The target was natural cytotoxicity triggering receptor 3 from Xenopus.

Target sequence: MKWSELLLILAAVRGSLSQNIEVSQIPEVNAIEGSTANLECSYNLSNLDLPAGWYKWYRHVLQGTNIFKSDDFKDRITKESRKDFLKKRSASIQLHRVTVTDTGMYFCEVEFSGQEQIKGHGKGTFLYVTVKPPSDQLTSSGA

Starting minibinder sequence: SLAGLSEETLEAILKILYPRGKHLVDIGAKESKIKRVFTAAYMTIAALRAKDPNSAVANKYEDMFDKLLEKWLTQPDNPDADQ

Here is the predicted structure of the unmutated complex.
């Protein structure tokens, strides 16, 4: 193989890799303490039907605390089934029973594996959890 | 390509891959070794479904590997992976 042909093949492979997975997250989610927060994540693969894929969620920064492994989060998460992850192109999760300390940044990471590894991440979702107002504070708005 | 293999051969591949995948996940092996097993497994399952979209073998092993994948993605990291 000539050096010039190798360079063309590498450029074509890089062009294929530049069609990496596109991952989208909603920039901000607001939740009241005790409720369920929906952390939406979707992805798009151009013209690829890869069967081996999975997703993760991180707190604060990419490759930070993986919330699927965290004792603070793992029992409060509902995950997309793998079938829906593949069919609906969704890596969304629900975080149940949120508290004010859950306030912060959350990143969705999606990976597919085959001949090439394709990995991408969203720009992050800021979850803002507010304290539930007292039950009798704002119920009389004209009286 | 797995497409040329019989359903019987594809099932035999899955019968080898699952115990290996389970072992690697249980010991907290290197991520790259574990990823190779899942890649091979899901490609084999896809080949079964290409032959028969309602393949009982594909349904069985997809369920088994989905549960194993969930374990791998949620289990604590092994700090002694290189020991």
């Amino acid at each position: 193989m000539k050096w010039s042909e190798l360079l063309l093949i590498l450029a074509a492979v890089r062009g294929s890799l530049s069609q990496n997975i596109e991952v989208s997250q909603i920039p901000e989610v607001n939740a009241i303490e005790g409720s369920t927060a929906n952390l939406e994540c979707s992805y798009n693969l151009s013209n690829l039907d890869l069967p081996a894929g999975w997703y993760k969620w991180y707190r604060h920064v990419l490759q930070g605390t993986n919330i699927f492994k965290s004792d603070d989060f793992k029992d409060r998460i509902t995950k997309e089934s793998r079938k829906d992850f593949l069919k609906k192109r969704s890596a969304s999760i629900q975080l149940h029973r949120v508290t004010v300390t859950d306030t912060g940044m959350y990143f969705c990471e999606v990976e597919f594996s085959g001949q090439e590894q394709i990995k991408g991440h969203g720009k992050g979702t800021f979850l803002y959890v507010t304290v539930k107002p007292p039950s009798d504070q704002l119920t009389s708005s004209g009286a | 390509s797995l497409a040329g293999l019989s359903e019987e051969t594809l099932e035999a591949i899955l019968k080898i891959l699952y115990p290996r995948g389970k072992h690697l996940v249980d010991i907290g092996a290197k991520e790259s070794k574990i990823k190779r097993v899942f890649t091979a497994a899901y490609m084999t399952i896809a080949a079964l479904r290409a032959k028969d979209p309602n393949s009982a073998v594909a349904n069985k092993y997809e369920d088994m590997f989905d549960k194993l994948l969930e374990k791998w993605l949620t289990q604590p990291d092994n700090p002694d992976a290189d020991q």

All structures and outcomes described here were predicted by computation, and none was measured in an experiment.

The first mutant of the binder carried phenylalanine in place of Tyr42, asparagine in place of Glu70 and phenylalanine in place of Leu73. It was predicted to bind worse than the starting design. Tyr42 had rested against the target's Pro51, Ala52 and Arg82, Glu70 had formed a salt bridge with its Lys79, and Leu73 had made only glancing contacts. Losing the charge pair was a plausible cost, but the mutant could not be placed reliably on the target, so the cause stayed uncertain.

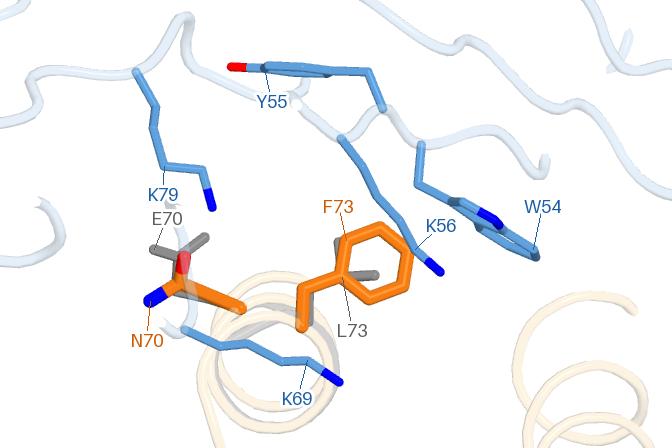
Phenylalanine in place of Leu73 and asparagine in place of Glu70, overlaid on the earlier pose near target Trp54 and Lys79, with old side chains gray, new ones orange and target residues blue. Dashes in these pictures mark polar contacts in a single prediction; the discussion ignores those that don't recur across predictions.

Tyrosine in place of Trp72, with methionine in place of Thr74, came out behind the starting design in the prediction. Met74 reached the target's Phe68, but position 72 lost its light contact with target Trp54, and binder Leu69 no longer packed there either. Poorer coverage of that tryptophan may have outweighed the new contact.

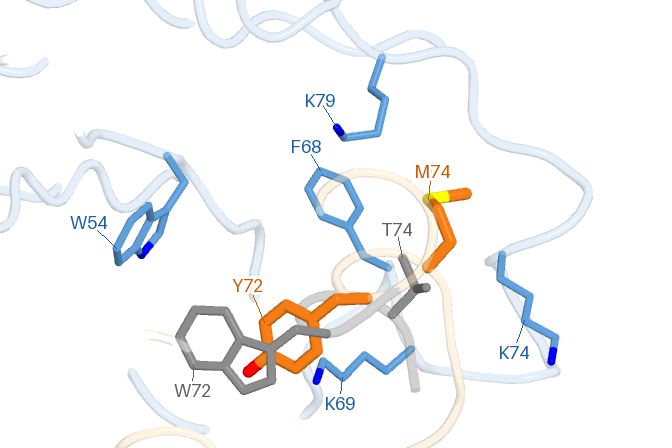
Methionine in place of Thr74 and tyrosine in place of Trp72, near target Trp54, Phe68 and Lys69.

Methionine in place of Ile16 and tyrosine in place of Leu73 were together predicted to be beneficial, giving the best design so far. Where leucine had only skimmed the surface, Tyr73 lay against the target's Phe68 and Lys79 and hydrogen-bonded to the backbone of its Tyr55. A ring tipped with a hydroxyl seemed well suited to this partly polar patch. Met16 also gained a contact, with target Met1, so neither mutation could take sole credit.

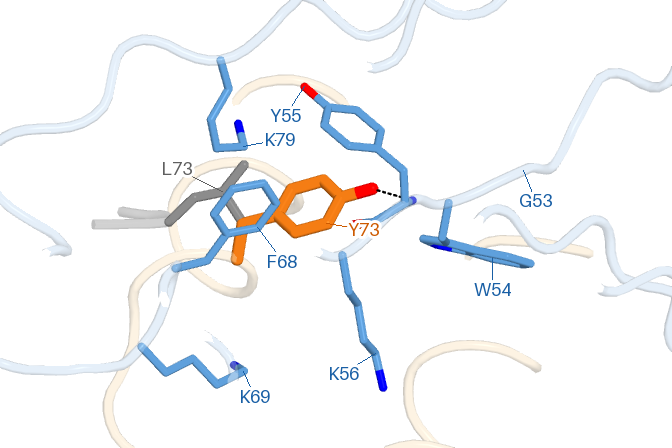
Tyrosine in place of Leu73, among target Tyr55, Phe68 and Lys79.

On this new background, tyrosine in place of Asp66 was predicted to be strongly deleterious. The aspartate had formed a salt bridge with the target's Arg82, and no dependable binding arrangement emerged without it. This basic patch probably favored a compact acid over a bulky, neutral ring.

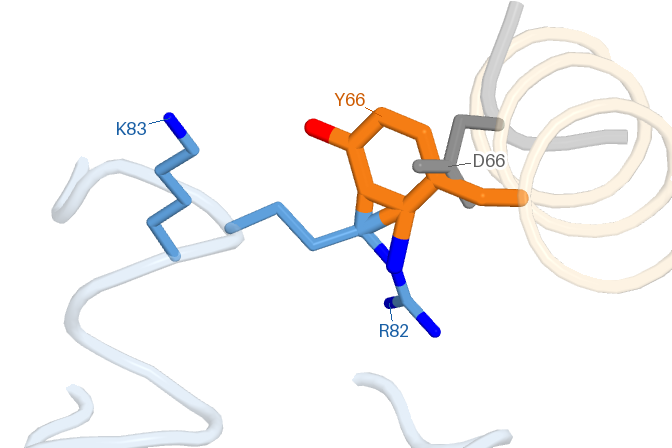
Tyrosine in place of Asp66, beside target Arg82 and Lys83.

A mutant with valine in place of Leu2, isoleucine in place of Ala40 and aspartate in place of Thr74 was expected to reduce affinity greatly. Binder positions 2 and 40 lost their respective contacts with target Val13 and Leu10, and Tyr73 lost its hydrogen bond to the target backbone. A new salt bridge from Asp74 to target Lys79 and packing of Trp72 against target Lys69 apparently could not compensate.

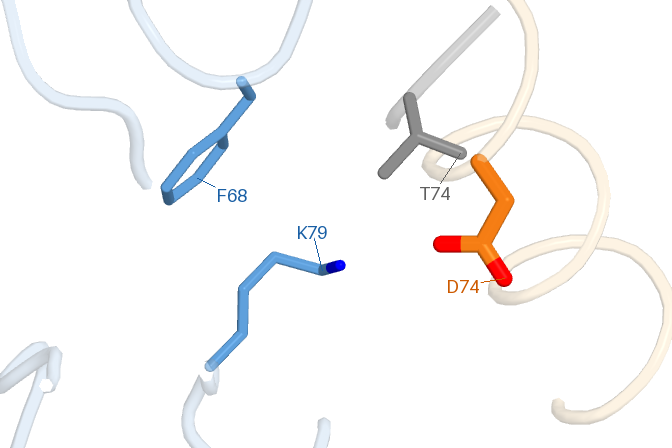
Aspartate in place of Thr74, with target Phe68 and Lys79.

With tryptophan in place of Glu31 and arginine in place of Glu62, the binder came out far behind in the prediction. Glu31 had paired with the target's Lys56, and Glu62 with its Arg82 and Lys83. The modelled complex was too uncertain to interpret, but removing both acids and bringing a positive charge toward two basic residues likely spoiled the electrostatic match.

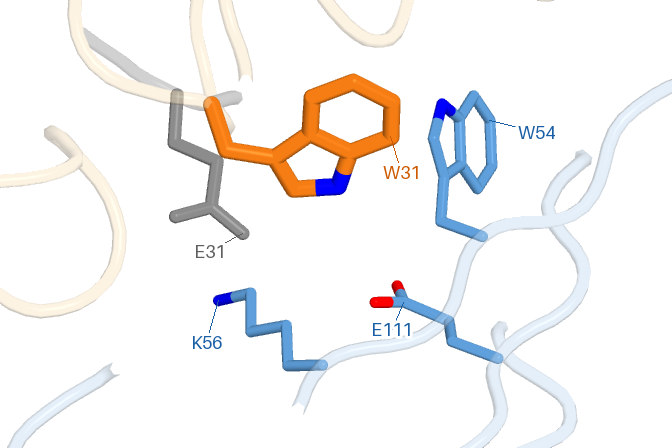
Tryptophan in place of Glu31, overlaid on the earlier pose near target Trp54, Lys56 and Glu111.

Lysine in place of Ile13, combined with arginine in place of Lys35, was predicted to be deleterious. Arg35 preserved the lysine's packing against target Trp54 and its salt bridge to target Glu111. Lys13, however, gave up isoleucine's hydrophobic contact with target Leu6, and binder Glu62 lost its bridge to target Lys83. These losses may have mattered more than the conservative exchange at position 35.

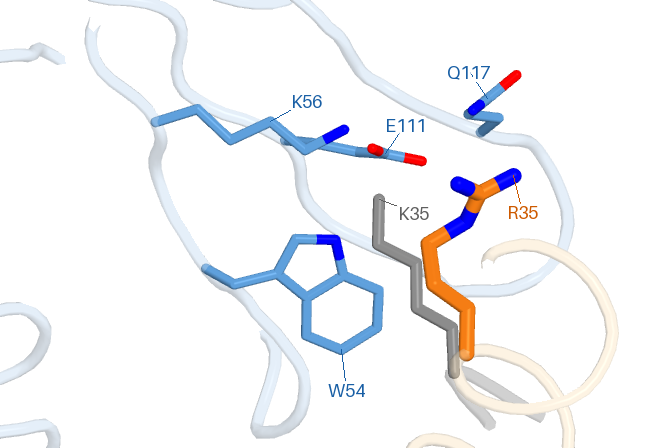
Arginine in place of Lys35, near target Trp54, Lys56 and Glu111.

Another mutant combined glutamate in place of Ala40, aspartate in place of Glu70 and serine in place of Asp77, and was predicted to bind worse. Position 40 lost its contact with target Leu10, while the salt bridges from positions 70 and 77 to target Lys79 and Lys69 faded to marginal contacts. Aspartate was perhaps too short, and serine had no charge to offer. The hydrogen bond from binder Tyr73 also disappeared.

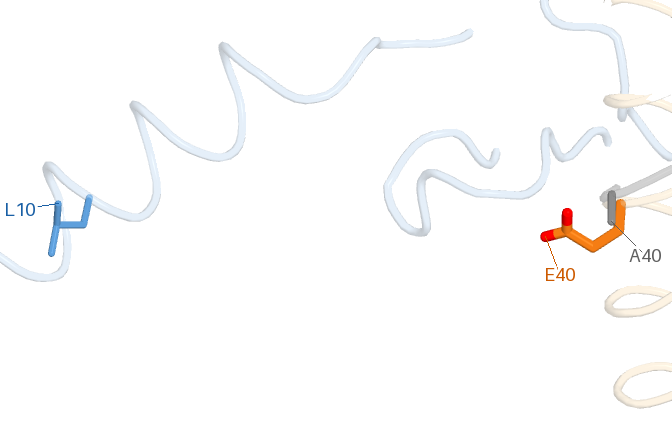
Glutamate in place of Ala40, with target Leu10.

Glutamate in place of Lys35 was expected to reduce affinity sharply. The new side chain still lay against target Trp54 and even paired with target Lys56, but it faced the like charge of target Glu111, formerly its salt-bridge partner. Binder Glu62 also lost its bridge to target Lys83. Since binder Glu31 already engaged Lys56, position 35 seemed more useful as a positive partner for Glu111.

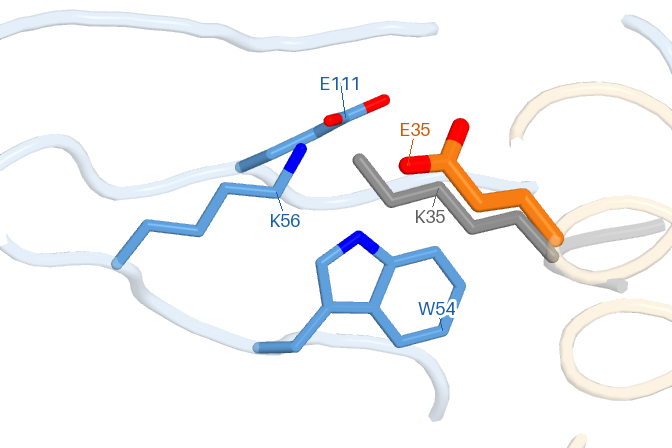
Glutamate in place of Lys35, among target Trp54, Lys56 and Glu111.

Proline in place of Leu17 fell far behind in the prediction. The leucine, in the binder's first helix, had packed against target Trp3, and the mutant had no trustworthy placement. Proline lacks the backbone amide hydrogen used in helical hydrogen bonds, so it may have disturbed the fold as well as the contact.

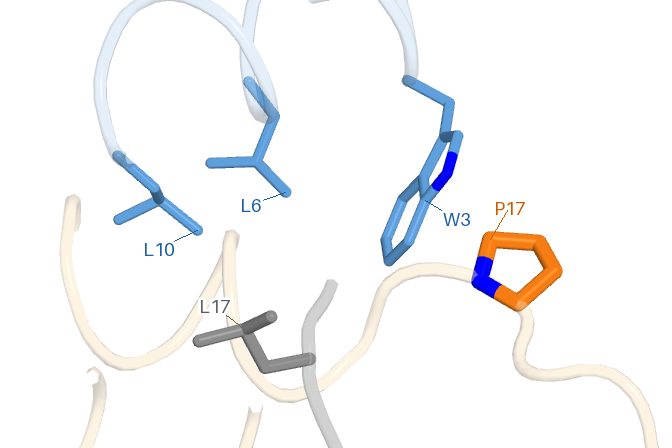
Proline in place of Leu17, overlaid on the earlier pose near target Trp3, Leu6 and Leu10.

Leucine in place of Phe38 was expected to enhance affinity, and it joined Met16 and Tyr73 in the best design so far. Both the old and new side chains, on the second helix, packed against target Trp54, but now binder Tyr73 did so too. The smaller leucine may have let the binder settle more closely around that ring.

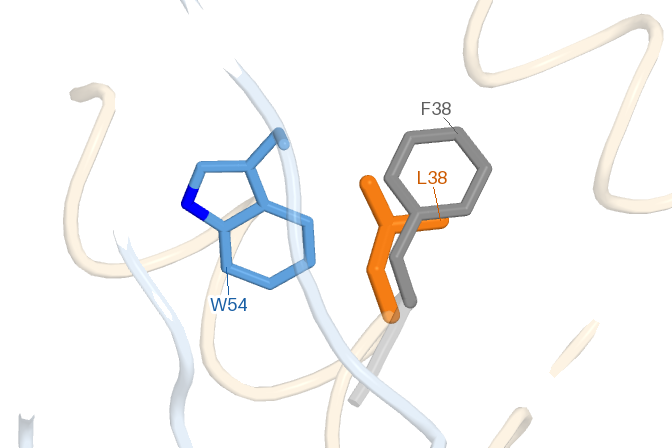
Leucine in place of Phe38, beside target Trp54.

Leucine in place of Met43 was predicted to be roughly neutral and was not kept. Either side chain rested on target Pro51, suggesting that this nonpolar contact tolerated a change of shape at similar size.

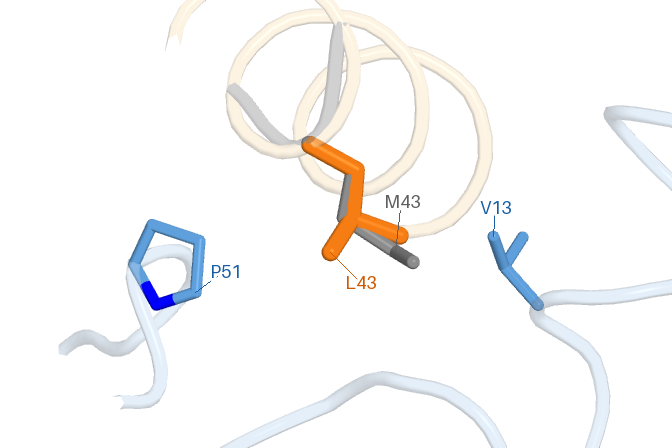
Leucine in place of Met43 near target Val13 and Pro51, with the old binder overlaid on the new pose.

Glutamate in place of Ala50, glutamine in place of Lys51 and leucine in place of Tyr73 gave a mutant predicted to bind worse. Positions 50 and 51 made no lasting target contact before or after. Leu73 touched target Lys56 and made a backbone hydrogen bond to target Asn66, but gave up tyrosine's contacts with the target's Trp54, Tyr55, Phe68 and Lys79. Binder Leu38 also left Trp54, and Glu62 lost its bridge to target Arg82. The contacts pointed to position 73 as the likeliest cause.

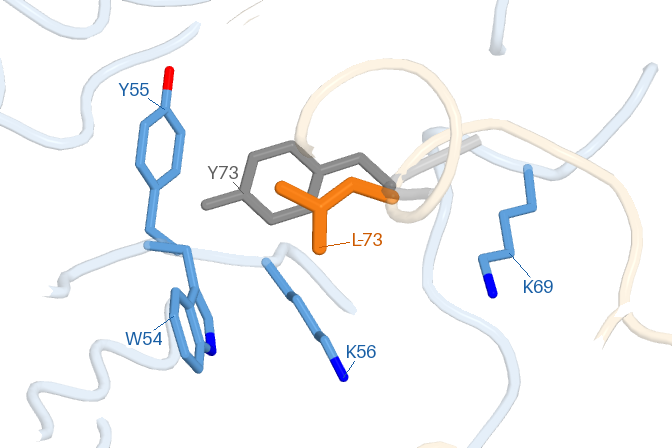
Leucine in place of Tyr73 near target Trp54, Tyr55 and Lys56, with the old binder overlaid on the new pose.

Aspartate in place of Tyr73, paired with tyrosine in place of Thr74, came out behind in the prediction. Asp73 touched target Phe68 and bridged to target Lys79, while Tyr74 lay along the target's Lys74 and Lys79. However, the hydrogen bond to target Tyr55 was gone, and binder positions 72 and 73 both stopped packing against target Trp54. A ring one position along evidently did not do the same job.

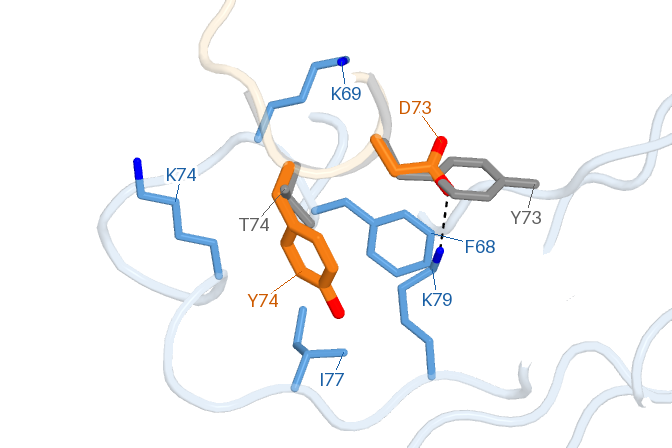
Aspartate in place of Tyr73 and tyrosine in place of Thr74 near target Phe68, Lys74 and Lys79, with the old binder overlaid on the new pose.

Proline in place of Lys67, tyrosine in place of Leu69 and leucine in place of Tyr73 were jointly predicted to be beneficial, and all three entered the best design so far. Leu69 had only grazed the target's Trp54 and Arg82, whereas Tyr69 packed against both and against target Gly53, hydrogen-bonding to the glycine's backbone. Leu73 kept contact with Trp54, though binder Leu38 lost it, and binder Glu70 gained a hydrogen bond to the Arg82 backbone. Tyr69 plausibly took over the anchoring role of Tyr73, which would explain why leucine was now acceptable. Position 67 had no stable target contact in either form, leaving the proline's effect unexplained.

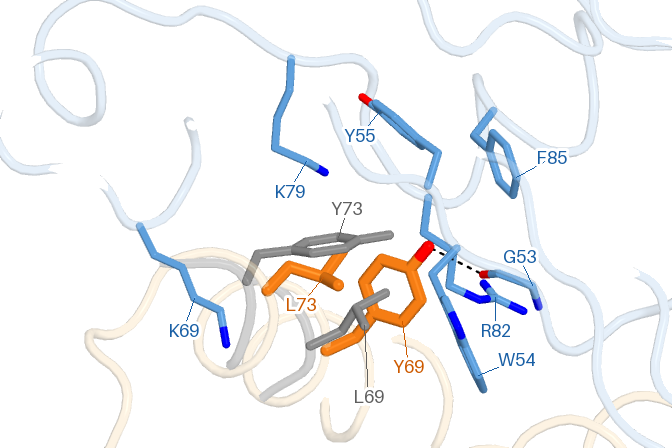
Leucine in place of Tyr73 and tyrosine in place of Leu69, near target Gly53, Trp54 and Arg82.

Adding isoleucine in place of Thr39 and lysine in place of Glu70 was predicted to be highly deleterious. Thr39 had touched target Ala52 and hydrogen-bonded to target Ser113, while Glu70 had engaged the target's Lys79 and Arg82 backbone. No reliable complex was obtained, but isoleucine lacked the hydroxyl and lysine reversed the charge, so either could have been responsible.

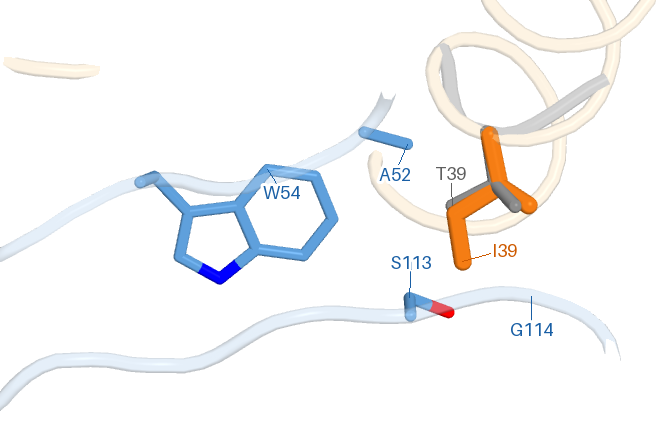
Isoleucine in place of Thr39, overlaid on the earlier pose near target Ala52 and Ser113.

The mutant with methionine in place of Glu62 and serine in place of Leu73 was predicted to bind far worse. Met62 forfeited the salt bridges to target Arg82 and Lys83, and Ser73 traded packing against target Trp54 for a hydrogen bond to target Lys79. Binder Thr39, Tyr42 and Asp66 also lost interactions, suggesting a wider loosening of the interface.

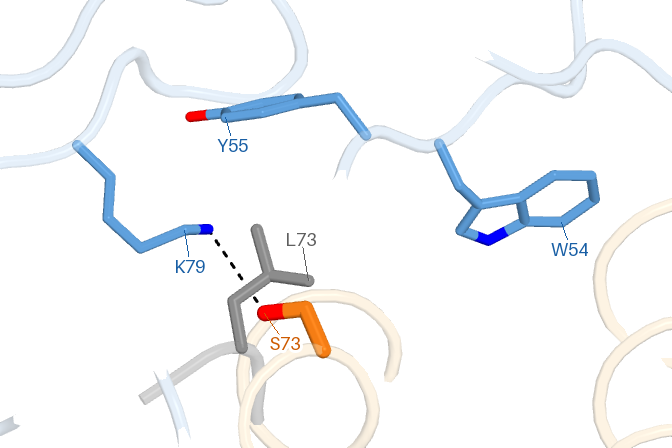
Serine in place of Leu73, near target Trp54, Tyr55 and Lys79.

The best design overall carried methionine in place of Ile16, leucine in place of Phe38, proline in place of Lys67 and tyrosine in place of Leu69, with position 73 back at its original leucine. It came out far ahead of the start in the prediction, with a confidently modelled interface.

Final sequence: SLAGLSEETLEAILKMLYPRGKHLVDIGAKESKIKRVLTAAYMTIAALRAKDPNSAVANKYEDMFDPLYEKWLTQPDNPDADQ

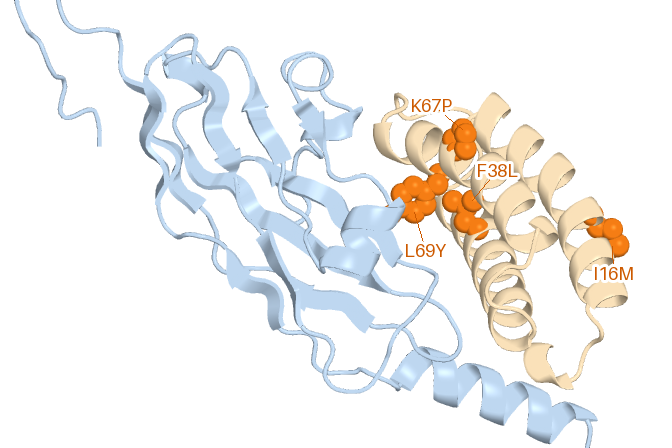
The whole final complex, with the target pale blue, the binder pale orange and side chains that differ from the start as orange spheres.

The predictions favored a binder whose second and third helices covered the target's Trp54 and matched the surrounding charges. In the final design, binder Lys35, Tyr69, Trp72 and Leu73 provided that cover, and leucine had been preferred to phenylalanine at position 38. A tyrosine able to pack and hydrogen-bond to the target backbone beside Trp54, from binder position 69 or 73, appeared in every improved design. Nearby, binder Tyr42 and Ala46 offered nonpolar surface to target Pro51, and Thr39 offered a hydroxyl to target Ser113.

The favored charge pattern put acids at binder positions 31, 70 and 77, facing target Lys56, Lys79 and Lys69 respectively, and at 62 and 66, facing target Arg82 and Lys83. Binder position 35 called for a positive side chain opposite target Glu111. Single mutations gave the clearest warnings: the predictions disfavored an acid at 35, tyrosine at 66 and proline at 17. Combined mutations argued, less directly, against removing the other acids, uncovering Trp54, or placing charges at the binder's nonpolar positions 13 and 40.